The target is a peptide-methionine (R)-S-oxide reductase from Flavobacteriales, a type of enzyme that repairs oxidized methionine. The site, formed from loops and strands, is addressed by a 64-residue helical minibinder.

Target sequence: MKFILFIFACICCSAYSQNPKTPNAPAQDLTCQKTDAEWKAQLDDNAYYVLREAGTERPFSGLYNNHYEQGTYKCAGCDAPLYASDNKYDSGSGWPAFDRAVEGAVSYRKDNKLGYTRIELICSSCDGHLGHLFNDGPQQTTGQRHCINSVALVFNAENE

Starting binder: QRSEEEKEIMAMVFDVLQESKNLEEAFQKWYVELRKKFPKVAAKLTKEEIRELFERYVEIAKPA

Backbone model:
């Protein structure tokens, strides 16, 4: 009697543990392209300072720093969905923090300040500066802290 | 939960980082401002302890 052993080679998708922090090159074809003059006409001064000039809002000053309503945080420049409320947590840093972005919504770039390298978070749709990525986030989920300026975001409640 | 005092002390770290070329310059500016605006807080700590506090706040509040 021949035993036919069906070995289903369940090839588990190789979890390449690659560090996803590698900065991406800017997209060649942005979904939302505007001139600096068009951005300046559209955006208020604080949003322009952050999104277009890579500025940082003062900590504890932002509308969304202590905000946990259910919904979606969109780019204040181009309205692209960036972060879900389910991924928001209290980092105690004085800025909104998320443990991950909407898939494909943000891009990464190295920058330097005060003698250290950071990973810049950029809106993939319009190239707007959002904030920075750190590795001191919730270890129970991603270990990531997406540290985001409130003025770079517009919140839409769950029904939107 | 952070007190309003601690929030302001942390936000002062951000202010000096924006104005400084390096961390040592930022610390010296912040040390002066801390002793001026929050003398009771500064009086409870040695300068070395104040530097450790500064370094901790820099790590937490690395600017977005």
């Amino acid at each position: 009697m021949k035993f036919i052993l069906f070995i289903f080679a369940c090839i588990c998708c190789s979890a390449y543990s690659q560090n996803p922090k590698t900065p991406n090159a800017p997209a060649q074809d942005l979904t939302c392209q505007k001139t600096d003059a068009e951005w300046k006409a559209q955006l208020d001064d604080n949003a322009y300072y952050v999104l277009r000039e890579a500025g940082t809002e003062r900590p504890f000053s932002g509308l969304y720093n202590n905000h946990y309503e259910q919904g979606t945080y969109k780019c204040a420049g181009c309205d692209a969905p960036l972060y879900a409320s389910d991924n928001k947590y209290d980092s105690g840093s004085g800025w909104p923090a998320f443990d991950r972005a909407v898939e494909g919504a943000v891009s990464y770039r190295k920058d330097n300040k005060l003698g250290y390298t950071r990973i810049e978070l950029i809106c993939s749709s319009c190239d707007g500066h959002l904030g920075h990525l750190f590795n001191d986030g919730p270890q129970q989920t991603t270990g990531q802290r997406h540290c985001i300026n409130s003025v770079a975001l517009v919140f839409n409640a769950e029904n939107e | 939960q952070r007190s309003e005092e601690e929030k302001e002390i942390m936000a002062m770290v951000f202010d000096v980082l924006q104005e400084s070329k390096n961390l040592e310059e930022a610390f010296q500016k912040w040390y002066v401002e801390l002793r001026k605006k929050f003398p009771k807080v500064a009086a409870k700590l040695t300068k070395e302890e104040i530097r450790e506090l500064f370094e901790r706040y820099v790590e937490i509040a690395k600017p977005a």

All structures and binding effects described here are computed, not measured. Each design modifies the best one so far, called the incumbent. Mutated residues belong to the binder, and the residues they contact belong to the target.

Consider tryptophan in place of Glu8 and phenylalanine in place of Gln18, first-helix residues that respectively form a salt bridge with Arg58 and a hydrogen bond to Lys113. Relative to the starting incumbent, predicted affinity is sharply lowered. Trp8 finds no steady partner, and Phe18 only grazes Tyr49 and Lys113. The aromatic rings apparently give little in return for the polar bonds lost.

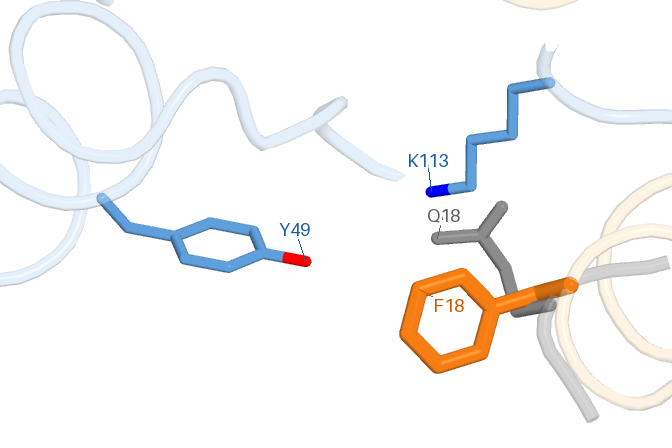
Phenylalanine in place of Gln18 near target Tyr49 and Lys113, with the old side chain gray, the new one orange and target residues blue. In every panel, a dashed line is a polar contact in that particular model; some don't hold up in repeat predictions, and the text doesn't count them.

The next design has leucine in place of Phe14, whose ring projects from the first helix onto Thr56, Glu57, Arg58, Pro59 and Trp95. In this variant, predicted recognition is far poorer than in the incumbent. Leu14 reaches only Thr56, and the binder's Glu8 and Pro63 lose their polar bonds. Leucine seems too small for this surface.

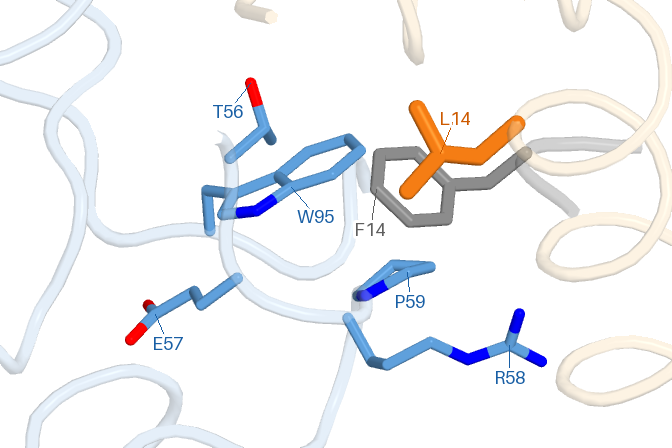
Leucine in place of Phe14, with target Thr56 through Pro59 and Trp95.

With isoleucine in place of Phe14, on the same patch, the binder likely ranks far below the incumbent. Ile14 retains Thr56, Pro59 and Trp95 but misses Glu57 and Arg58, and new hydrogen bonds from the binder's Gln18 do not compensate. A broad, flat ring probably fits better than a branched side chain.

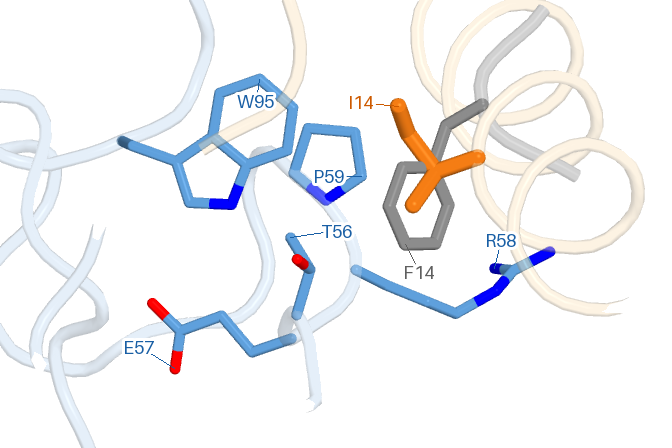
Isoleucine in place of Phe14, with target Thr56 through Pro59 and Trp95.

Another design combines glutamate in place of Arg2, glutamate in place of Lys7 and arginine in place of Phe14. Arg2 hydrogen-bonds to the Gly92 backbone, Lys7 lies against Phe60, and Phe14 covers its usual patch. Judged against the incumbent, these mutations confer greatly diminished predicted binding. The binder cannot be placed reliably. A positive charge beside target Arg58 may be unfavorable, although the charge reversals could also contribute.

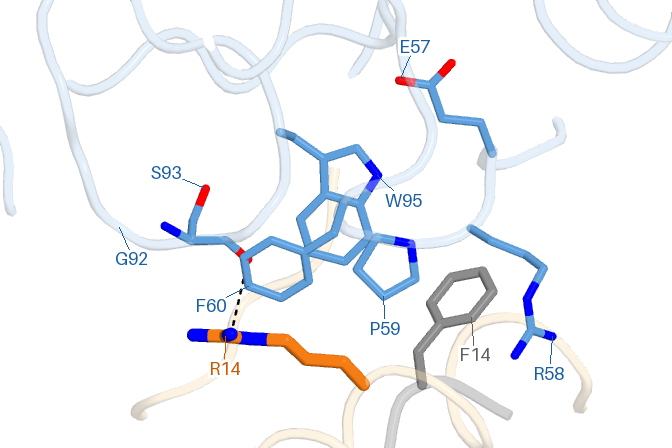
Arginine in place of Phe14, with target Glu57 through Phe60, Ser93 and Trp95.

A triple mutant carries arginine in place of Glu8, valine in place of Leu17 and aspartate in place of Lys62, residues that contact Arg58, Leu114 and Phe134, respectively. Its modelled binding is diminished. Asp62 gains a hydrogen bond to Tyr116 and a salt bridge with Arg118, but Arg8 has no stable contact and Val17 scarcely reaches Leu114. The losses plausibly outweigh the new bonds.

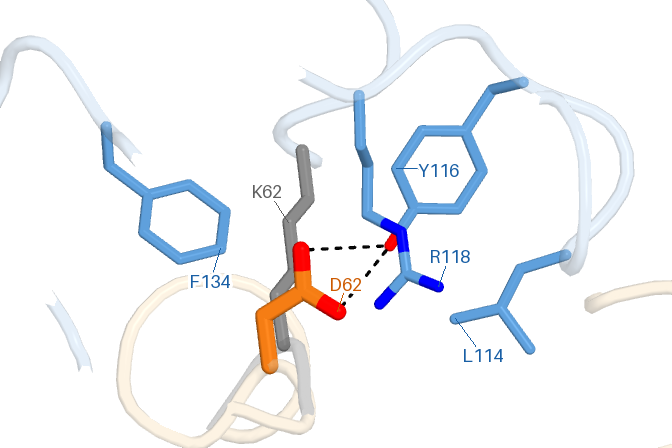
Aspartate in place of Lys62, with target Leu114, Tyr116, Arg118 and Phe134.

Next come phenylalanine in place of Asp15, arginine in place of Lys21 and methionine in place of Glu59. Asp15 forms a salt bridge with Arg58, while Lys21 brushes Leu114 and Glu59 brushes Asp136 and Arg145. The combination appears to impair predicted binding. Phe15 rests against Arg58, and the other two contribute little contact. The binder's Glu8 also loses its salt bridge, so leaving target Arg58 without acidic partners is a likely cost.

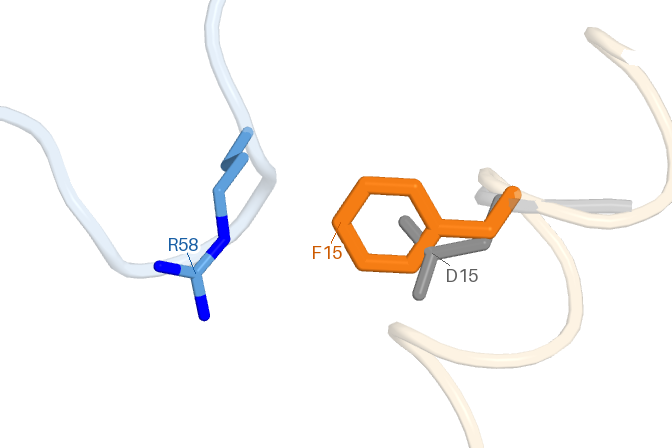
Phenylalanine in place of Asp15, with target Arg58.

Consider arginine in place of Lys7, which touches Phe60, together with histidine in place of Phe14, which spans Thr56 through Pro59 and Trp95. Relative to the incumbent, expected affinity is lowered. Arg7 keeps Phe60, but His14 loses Glu57 and Trp95. Its smaller, more polar ring may be only a partial substitute for phenylalanine.

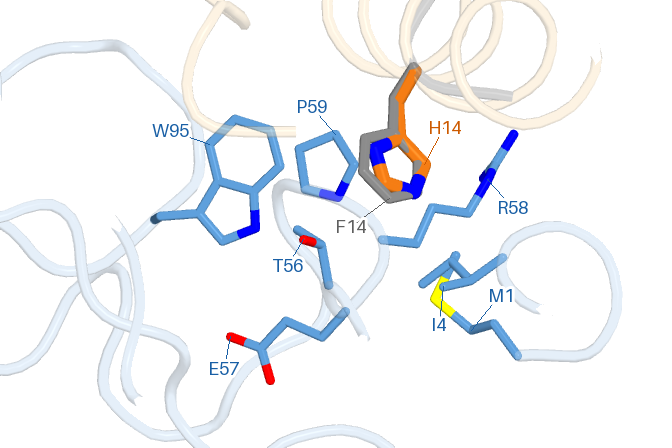
Histidine in place of Phe14, with target Thr56 through Pro59 and Trp95, the old binder laid onto the new pose.

The following design has valine in place of Ala61, which sits in the fourth helix against Trp95. In this variant, predicted recognition is improved, and it becomes the incumbent. Val61 keeps that contact, and the binder's Pro63 now meets Phe134, while its Leu17 and Lys62 loosen. The extra methyl groups probably fill the space beside the tryptophan ring more fully.

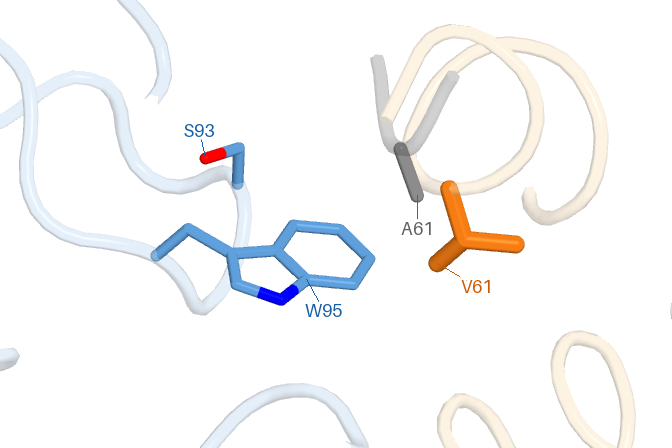
Valine in place of Ala61, with target Ser93 and Trp95.

Arg2 now only skims Phe60 and Gly92, while Arg35 and Leu45 have no steady partners. With tyrosine in place of Arg2, lysine in place of Arg35 and phenylalanine in place of Leu45, the binder likely ranks alongside the incumbent, which is retained. Tyr2 settles on Phe60, and the others remain clear of the target, suggesting that these positions are peripheral.

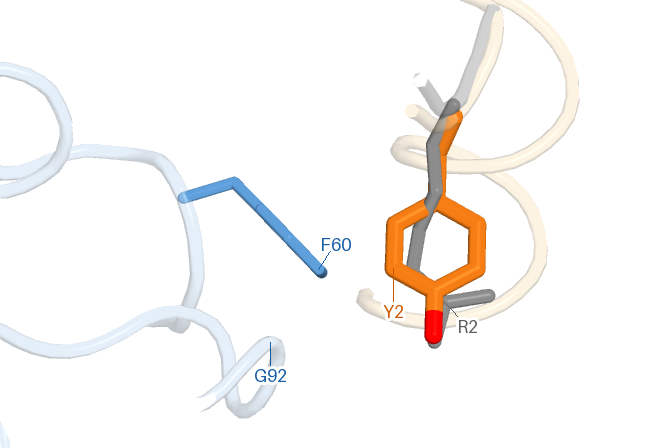
Tyrosine in place of Arg2, with target Phe60 and Gly92, the old binder laid onto the new pose.

A further design has serine in place of the loosely engaged Arg2, valine in place of Ile60, which touches Ser93, and methionine in place of Ala64. This terminal alanine lies against Trp95, with backbone hydrogen bonds to Thr56, Arg118 and His132. Judged against the incumbent, the set confers improved predicted binding, and all three mutations are carried forward. The pose shifts, Ser2 is free and Val60 keeps Ser93. Met64 loses the Arg118 bond but packs among Thr56, Trp95, Cys147 and Ile148, a largely nonpolar recess that may suit its flexible side chain.

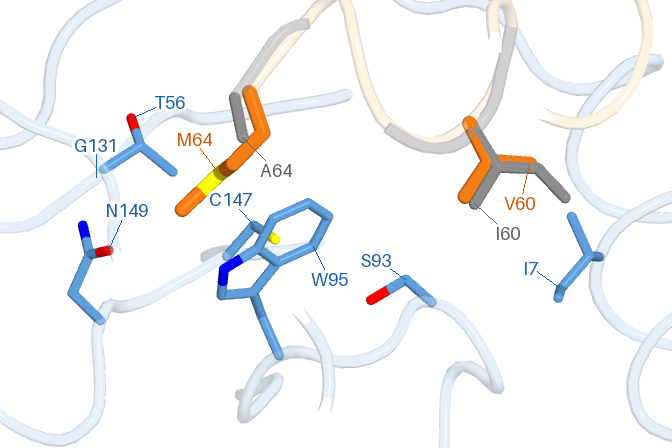
Methionine in place of Ala64 and valine in place of Ile60, with target Thr56, Ser93, Trp95 and Cys147, the old binder laid onto the new pose.

The next mutant has only alanine in place of Met64, the occupant of that recess. Its modelled binding is greatly diminished. Ala64 keeps the backbone bonds to Thr56 and His132, but its packing shrinks to Trp95. This reversal isolates the methionine side chain as a major contributor, probably through burial of nonpolar surface.

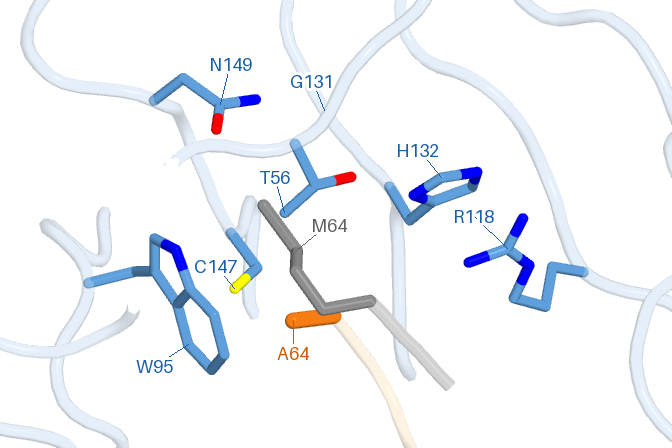
Alanine in place of Met64, with target Thr56, Trp95, His132 and Cys147.

Ala11 lies against Arg58, one helical turn from Phe14 and its patch. Valine in place of Ala11, with methionine in place of Phe14, appears to impair predicted binding severely. No dependable pose emerges. Loss of the ring, crowding at position 11, or both could be responsible.

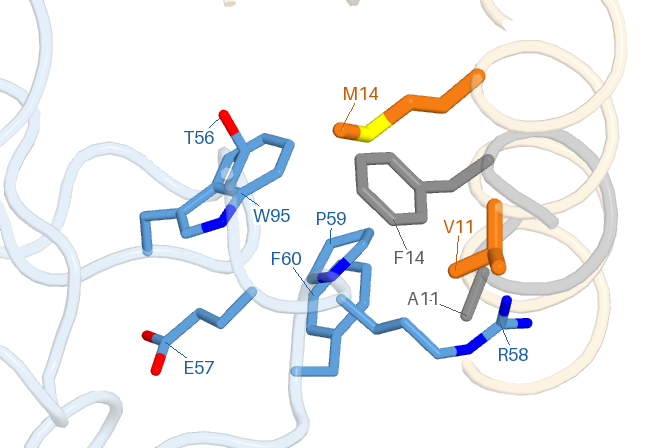
Methionine in place of Phe14 and valine in place of Ala11, with target Thr56 through Phe60 and Trp95.

Consider glutamate in place of Ser3, tryptophan in place of Tyr57 and valine in place of Pro63. Of the original residues, only Pro63 engages the target, touching Phe134 and hydrogen-bonding to Arg118 through its backbone. Predicted affinity is lowered relative to the incumbent. Val63 keeps Phe134 but loses the bond, and the other two stay unengaged. Proline's rigidity may help orient the binder's tail.

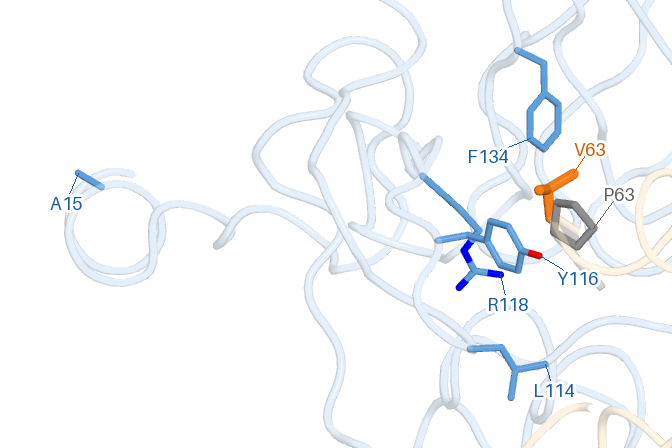
Valine in place of Pro63, with target Tyr116, Arg118 and Phe134.

Another design has isoleucine in place of Tyr57, a fourth-helix residue with no steady target contact. In this variant, modelled recognition is poorer than in the incumbent. Ile57 meets target Phe8, and other binder residues also pick up the target's hydrophobic N-terminal segment. These added contacts do not explain the decline; tyrosine may support the binder's own fold.

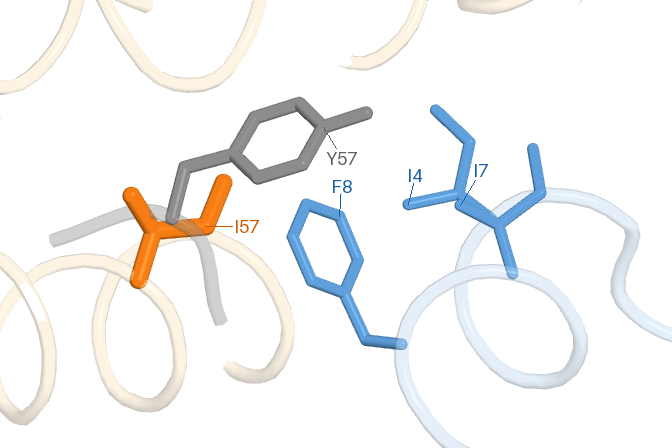
Isoleucine in place of Tyr57, with target Ile4, Ile7 and Phe8.

Val60 rests on Ser93, and Lys62 lightly touches Leu114 and Arg118. With isoleucine in place of Val60 and arginine in place of Lys62, the binder likely ranks above the incumbent, and it takes over that role. The restored Ile60 still meets Ser93, and Arg62 merely brushes Leu114. The contacts offer no clear explanation, and neither mutation can be credited alone.

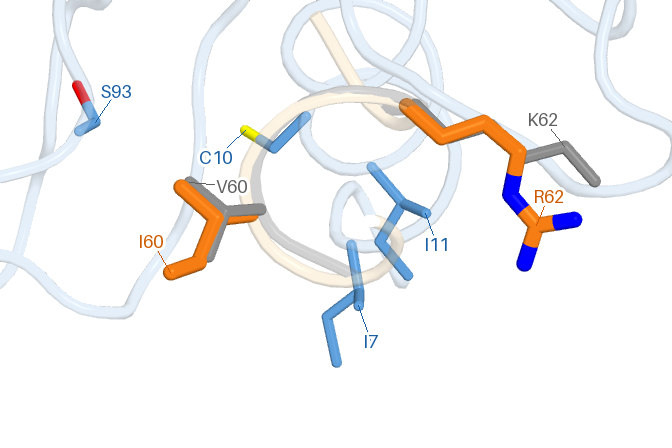
Isoleucine in place of Val60 and arginine in place of Lys62, with target Ile7, Cys10, Ile11 and Ser93.

Ala11, Phe14 and Ile60 contact Arg58, the patch around Pro59, and Ser93, respectively. Judged against the incumbent, leucine in place of Ala11, methionine in place of Phe14 and methionine in place of Ile60 confer greatly diminished predicted binding. The binder's placement is again uncertain. As before, a larger residue 11 accompanies loss of the ring, so their effects cannot be separated.

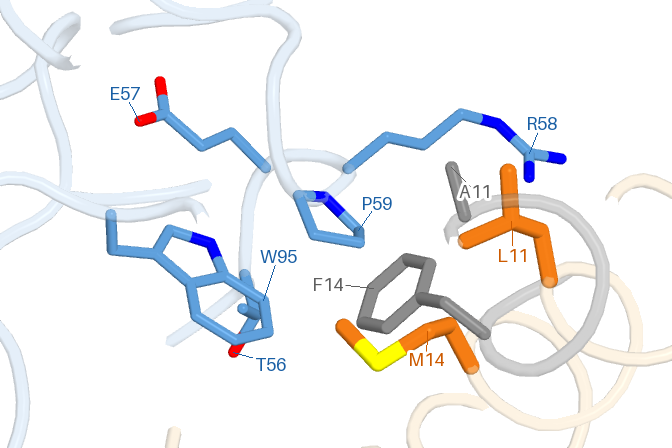
Methionine in place of Phe14 and leucine in place of Ala11, with target Thr56 through Pro59 and Trp95.

The best design overall differs from the start at Ser2, Val61, Arg62 and Met64. Its interface is confidently modelled, and its predicted binding is far better than that of the starting binder.

Final binder: QSSEEEKEIMAMVFDVLQESKNLEEAFQKWYVELRKKFPKVAAKLTKEEIRELFERYVEIVRPM

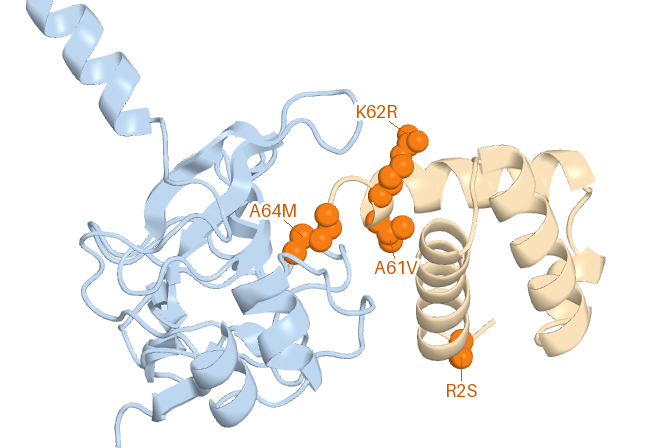
The final complex, with the target pale blue, the binder pale orange and side chains that differ from the start as orange spheres.

The predictions favor a binder that meets target Trp95 with both its first helix and its C-terminal end. Position 14 calls for phenylalanine, position 61 for valine over alanine, and position 64 for methionine reaching target Cys147 and Ile148, with backbone bonds to target Thr56 and His132. Evidence from combined mutations also supports acidic residues at 8 and 15 for target Arg58, and proline at 63 for target Arg118 and Phe134. The binder's Lys7 and Met10 on target Phe60, Ala11 on target Arg58 and Ile60 on target Ser93 complete the interface. The predictions argue against replacing the binder's Phe14, shortening its Met64, exchanging its Tyr57 for isoleucine, or trading its salt bridges for aromatic bulk.